The surface that this nanobody covered on primosomal replication protein N, from Betaproteobacteria, comprised a helix, the loop following it and neighbouring strands. All structures and changes in binding described here came from computation, not from measurement.

Target sequence: MDTNRLTLTGVVAELEALRYTPAGVPLVGLRIRHESQQIEAGAARRVNVEMAAVAIGEMAQRISALPSGSRISVEGFLARKSQQSYQIVLHICSLKTV

Starting nanobody: QVQLVESGGGLVQPGGSLRLSCAASRSISGALGSGWYRQAPGKERESVASHFRNGTILYADSVKGRFTISRDNAKNTVYLQMNSLKPEDTAVYYCTTKLLGDKENSWGQGTQVTVSS

Residues were numbered sequentially along each chain, not by an antibody scheme. Each mutant was made from, and compared with, the working design, the best obtained up to that point.

## Mutant 1

Alanine was introduced in place of Leu32, a CDR1 residue that rested against the target's Ala65. After this substitution, predicted binding was far weaker, and the starting design was kept. No reliable complex emerged, suggesting that a methyl group was too short to cover this part of the helix.

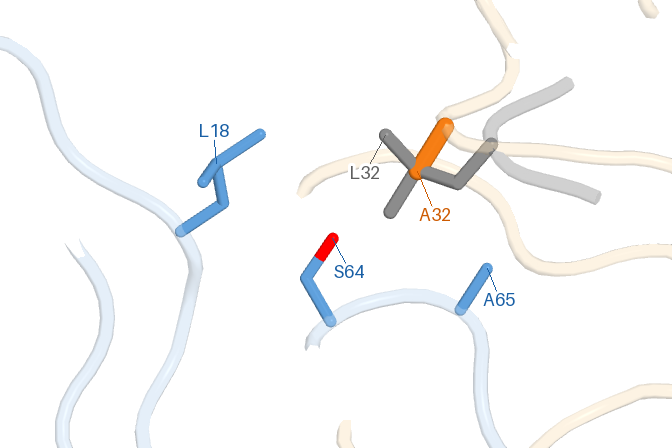
Alanine in place of Leu32 near target Leu18, Ser64 and Ala65, with the old side chain gray, the new one orange and target residues blue. Dashes in these pictures mark polar contacts in a single prediction; a bond that most other predictions lack is treated as absent in the text.

## Mutant 2

Serine was put in place of Gly33, which grazed the target's Ala65 from CDR1. If this change was included, binding was expected to weaken greatly, so glycine stayed. The nanobody could not be positioned with confidence. A hydroxyl may have suited the nonpolar neighbour poorly, or the backbone may have needed glycine's flexibility.

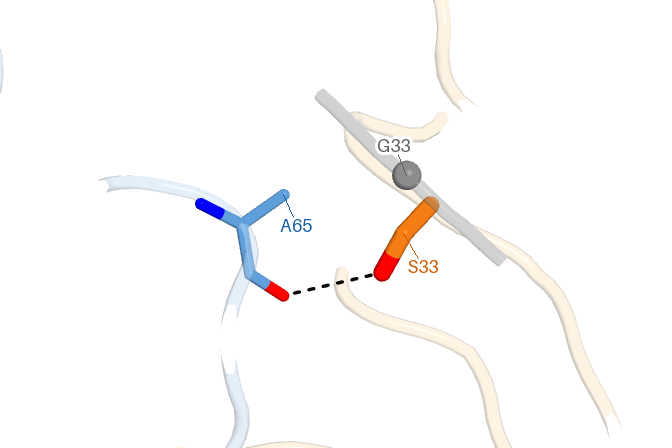
Serine in place of Gly33, with target Ala65.

## Mutant 3

CDR2 received threonine in place of Ile57, which had no lasting target contact, and methionine in place of Leu58, which lay against the target's Leu95. Where both were present, computed affinity climbed sharply, and this mutant became the working design.

Met58 reached along the target strand to Leu95, Lys96 and Thr97, while Thr57 brushed the target's Arg62. The binder's Lys98 also gained a hydrogen bond to the backbone of target Leu66. Methionine's longer, flexible chain plausibly followed the strand better, although the two substitutions were not separated.

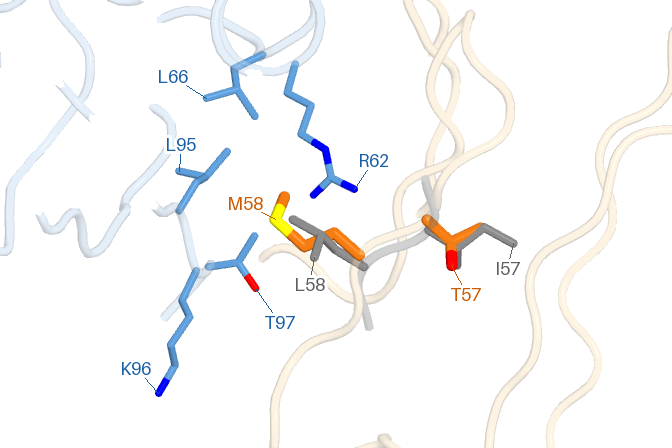
Methionine in place of Leu58 and threonine in place of Ile57, with target Arg62, Leu66, Leu95, Lys96 and Thr97.

## Mutant 4

Phenylalanine in place of Ser29, a CDR1 residue without steady target contact, was combined with leucine in place of Met58, which spanned target Leu95 to Thr97. After these substitutions, the binder was predicted to hold more loosely, and neither was kept. Leu58 touched the target's Leu95 and Thr97 but missed Lys96, and Phe29 found no partner. This was consistent with a benefit from methionine's reach, though Phe29 may have carried its own cost.

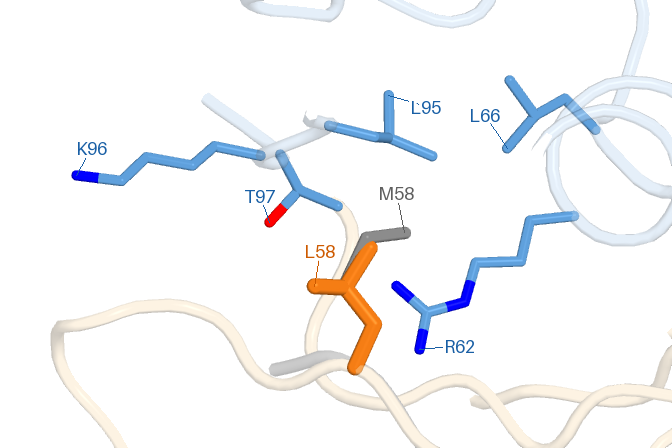
Leucine in place of Met58, with target Arg62, Leu66, Leu95, Lys96 and Thr97.

## Mutant 5

Glycine was introduced in place of Asn54, which hydrogen-bonded from CDR2 to the target's Glu58, and histidine in place of Asn105, which leaned from CDR3 on the target's Pro67. If both were made, modelled binding fell steeply, and the pair was discarded.

His105 kept that contact and both touched and hydrogen-bonded to target Ala65 and Leu66, through their backbone. Binder Thr56 settled against target Arg62. However, Gly54 lost hold of the target, binder Asp61 lost a salt bridge to target Lys96, and binder Lys98 lost its bond to target Leu66. The losses may have outweighed the gains, but neither substitution could be singled out.

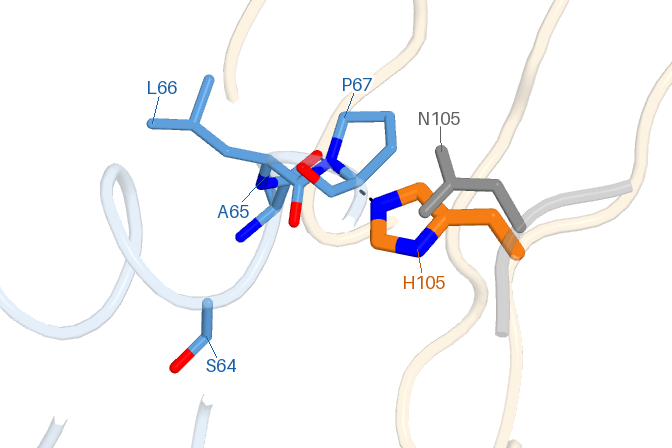
Histidine in place of Asn105, with target Ser64, Ala65, Leu66 and Pro67.

## Mutant 6

Aspartate in place of Asn54 put a negative charge on the residue that had bonded to the target's Glu58. Where this substitution was made, predicted affinity rose, and the mutant became the working design.

Asp54 formed a salt bridge with target Arg62, which apparently outweighed the nearby like charge of Glu58. The binder's Leu32 gained target Leu18 and Gln61, and its Phe52 gained target Leu66. In exchange, binder Ser47, Asp61 and Lys98 let go of target Thr97, Lys96 and Leu66, respectively. Those last two bonds were therefore probably dispensable.

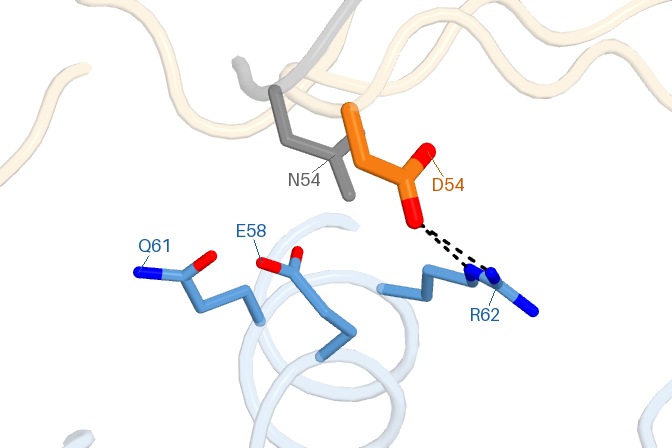
Aspartate in place of Asn54, with target Glu58, Gln61 and Arg62.

## Mutant 7

Glycine was put in place of Phe52, whose ring lay in CDR2 against the target's Arg62, Ala65 and Leu66. After this change, much looser binding was predicted, and phenylalanine was retained. No dependable binding arrangement was found, presumably because removing the ring left a gap in the middle of the interface.

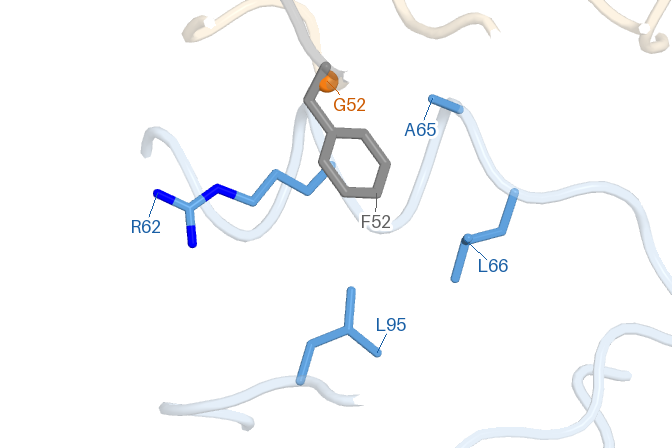
Glycine in place of Phe52, laid onto the earlier design's pose, with target Arg62, Ala65, Leu66 and Leu95.

## Mutant 8

Isoleucine was tested in place of Gly33, which only skimmed the target's Ala65. If it was introduced, binding was expected to weaken, so it was not adopted.

Ile33 pressed against Ala65, and binder Ser47 regained target Thr97, but the adjacent Leu32 lost target Leu18, Gln61 and Ser64. The added side chain seemed to displace its neighbour. Size alone did not explain this position, since the smaller serine had cost more, albeit in an earlier design.

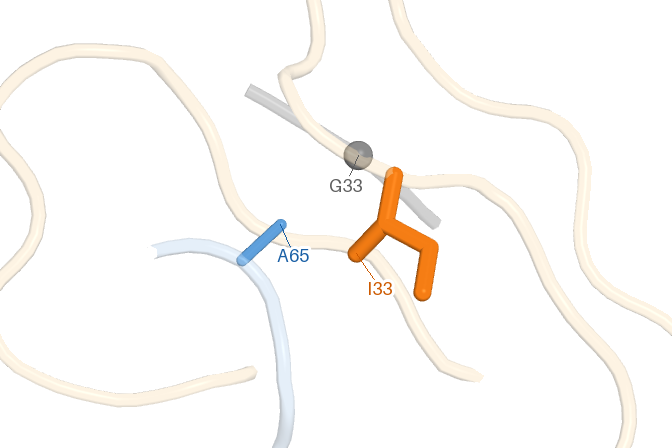
Isoleucine in place of Gly33, with target Ala65.

## Mutant 9

Glutamine was introduced in place of both Thr56 and Asn105. In the working design, Thr56 of CDR2 touched and hydrogen-bonded to the target's Arg62, while Asn105 bonded to the backbone of target Ala65 and rested on Pro67. Where both were replaced, computed affinity dropped considerably, and the mutant was set aside.

Gln56 still touched Arg62 but lacked the hydrogen bond. Gln105 kept the earlier contacts and added a backbone bond to target Leu66. The missing bond to Arg62 may have mattered, but the contacts did not fully explain so large a decline.

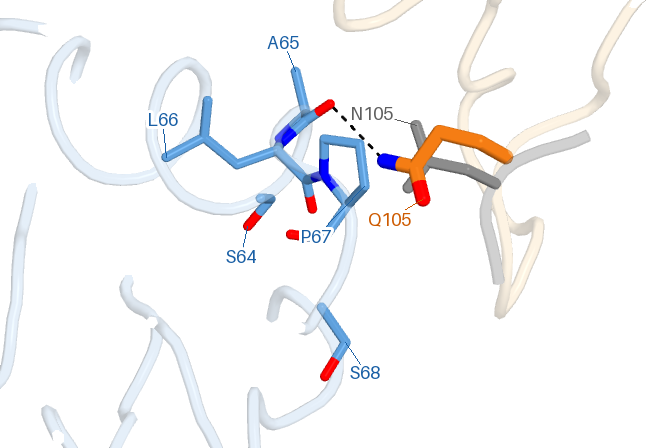
Glutamine in place of Asn105, with target Ser64, Ala65, Leu66, Pro67 and Ser68.

## Mutant 10

Isoleucine was put in place of Leu32, which by then covered the target's Leu18, Gln61, Ser64 and Ala65. After this exchange, the binder was predicted to bind less tightly, and leucine stayed. Ile32 reached only Ser64 and Ala65. Because the two residues are isomers, shape was the likely cause: isoleucine branches closer to the backbone.

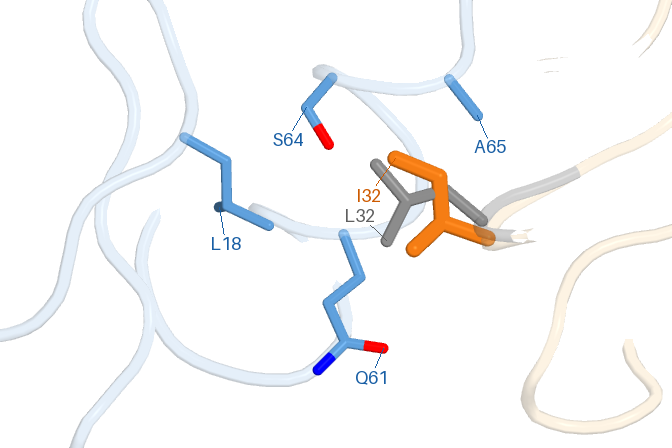
Isoleucine in place of Leu32, with target Leu18, Gln61, Ser64 and Ala65.

## Mutant 11

CDR3 received tryptophan in place of Leu100, which grazed the target's Leu18 and Tyr20, and leucine in place of Asn105, the partner of target Ala65 and Pro67. If both were included, modelled binding weakened severely, and neither was carried forward. The complex could not be modelled reliably. Leucine's side chain cannot hydrogen-bond and tryptophan may have crowded the interface, so either could have been responsible.

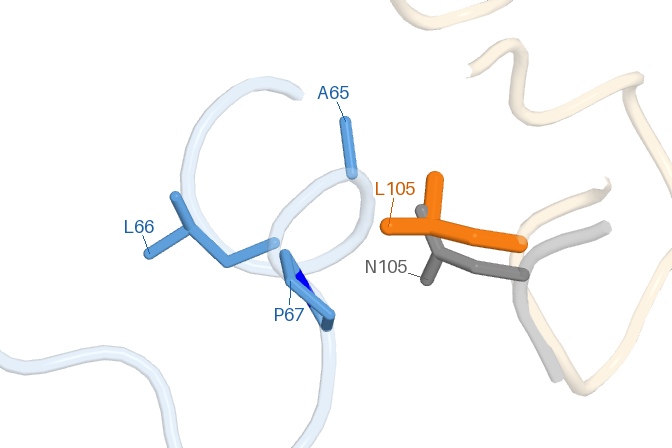
Leucine in place of Asn105, with target Ala65, Leu66 and Pro67.

## Mutant 12

Tryptophan was tested in place of Phe52, the ring against target Arg62, Ala65 and Leu66. Where it was present, predicted affinity fell a long way, and the working design stood. Trp52 kept Arg62 and reached target Leu95, but left Ala65 and Leu66. The double ring probably could not sit where the phenyl ring had.

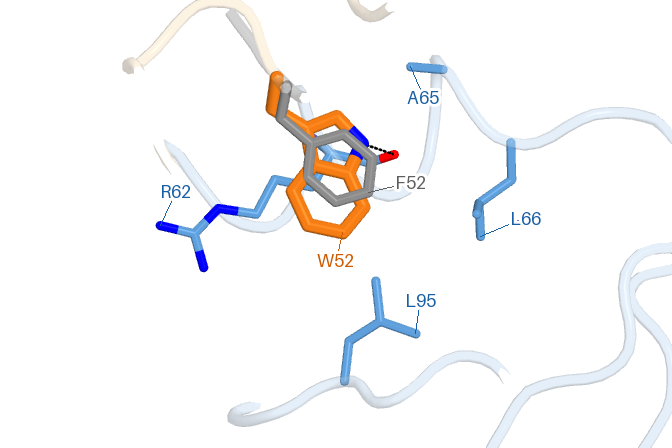
Tryptophan in place of Phe52, with target Arg62, Ala65, Leu66 and Leu95.

## Mutant 13

Histidine was introduced in place of Lys98, a CDR3 residue that lay along the target's Ala65 and hydrogen-bonded to the backbone of Ser64. After this substitution, expected binding was much poorer, and lysine was kept. No convincing complex was obtained. Exposed carbonyls at the end of a helix suit a positive amine, which the shorter, mostly neutral histidine probably could not mimic.

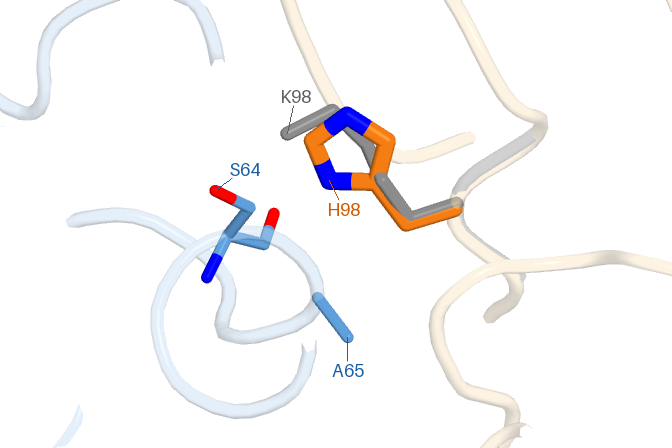
Histidine in place of Lys98, laid onto the earlier design's pose, with target Ser64 and Ala65.

## Mutant 14

Tyrosine in place of Phe52, which touched target Arg62, Ala65 and Leu66, was paired with threonine in place of Leu100, which brushed target Leu18 and Tyr20. If both were made, computed binding declined greatly, so the pair was dropped.

Tyr52 lost Leu66, and Thr100 made no steady contact. Binder Leu32 lost target Leu18 and Gln61, and framework Tyr37 lost a hydrogen bond to target Ser70, although binder Glu104 gained one to target Ser68. Tyrosine's hydroxyl may have fitted poorly, but its effect was not isolated.

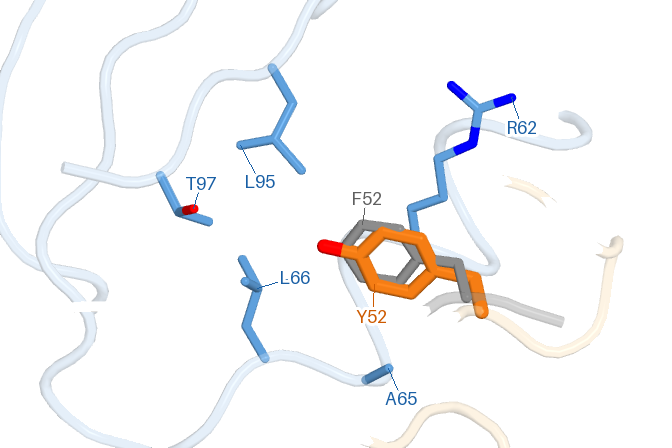
Tyrosine in place of Phe52, with target Arg62, Ala65, Leu66, Leu95 and Thr97.

## Mutant 15

Tyrosine was put in place of Leu32, which contacted target Leu18, Gln61, Ser64 and Ala65. Where this change was made, predicted affinity slipped, and leucine again remained. Tyr32 kept all but Gln61. Together with the alanine and isoleucine mutants, this suggested that the patch favored leucine's shape over bulk alone.

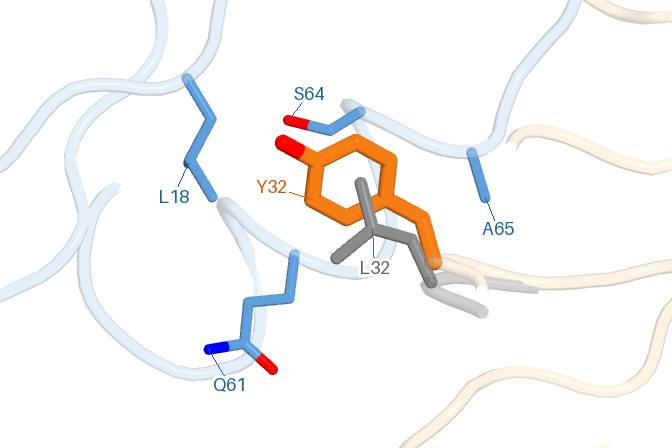
Tyrosine in place of Leu32, with target Leu18, Gln61, Ser64 and Ala65.

## Mutant 16

Serine was introduced in place of Thr56, which touched and bonded to target Arg62, and glutamate in place of Asn105, which engaged target Ala65 and Pro67. After these substitutions, looser binding was predicted, and neither was retained.

Ser56 kept the hydrogen bond but not the packing, as might be expected without threonine's methyl group. Glu105 still rested on Pro67 but lost the bond to Ala65, probably because a carboxylate cannot donate to a backbone carbonyl. Binder Tyr37 also lost its bond to target Ser70. Each substitution's share remained unresolved.

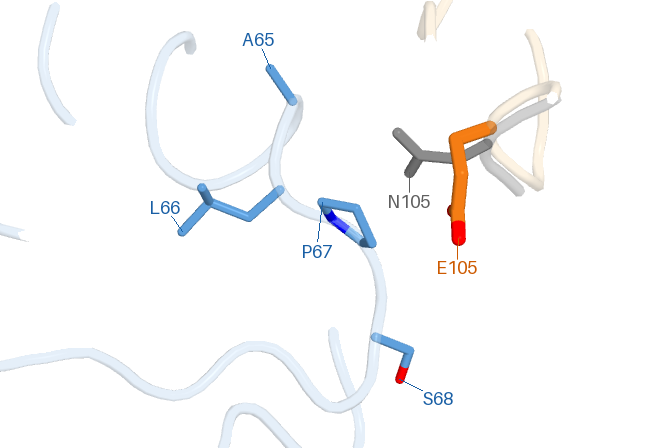
Glutamate in place of Asn105, with target Ala65, Leu66, Pro67 and Ser68.

## The final design and the target's preferences

The best design overall was mutant 6, carrying Asp54, Thr57 and Met58. Its interface was modelled with confidence, and its predicted binding far exceeded that of the starting nanobody.

Final nanobody: QVQLVESGGGLVQPGGSLRLSCAASRSISGALGSGWYRQAPGKERESVASHFRDGTTMYADSVKGRFTISRDNAKNTVYLQMNSLKPEDTAVYYCTTKLLGDKENSWGQGTQVTVSS

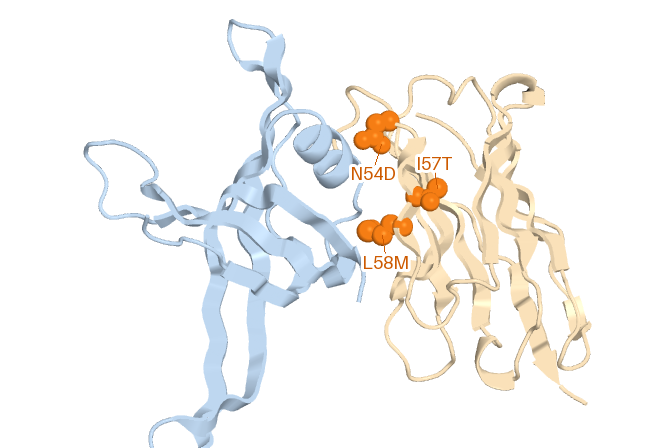
The whole final complex, with the target pale blue, the binder pale orange and side chains that differ from the start as orange spheres.

The predictions favored a close fit around the target's Ala65: leucine at binder position 32, glycine at 33, phenylalanine at 52 and a long, positive lysine at 98 to reach the backbone of target Ser64. Target Arg62 was best served by an acidic residue at binder position 54, despite the neighbouring Glu58. Less certainly, because these were only changed in pairs, the models favored threonine at 56, flexible methionine at 58 along target Leu95 to Thr97, and asparagine at 105 as a small hydrogen-bond donor. The framework aromatics Tyr37 and Trp107 lay against target Pro67 but were never varied.

The predictions argued against shrinking, enlarging or reshaping the binder's side chains at 32 and 52, adding one at 33, or putting histidine at 98. An extra local contact was no guarantee of better predicted binding, particularly when established contacts with the helix were lost.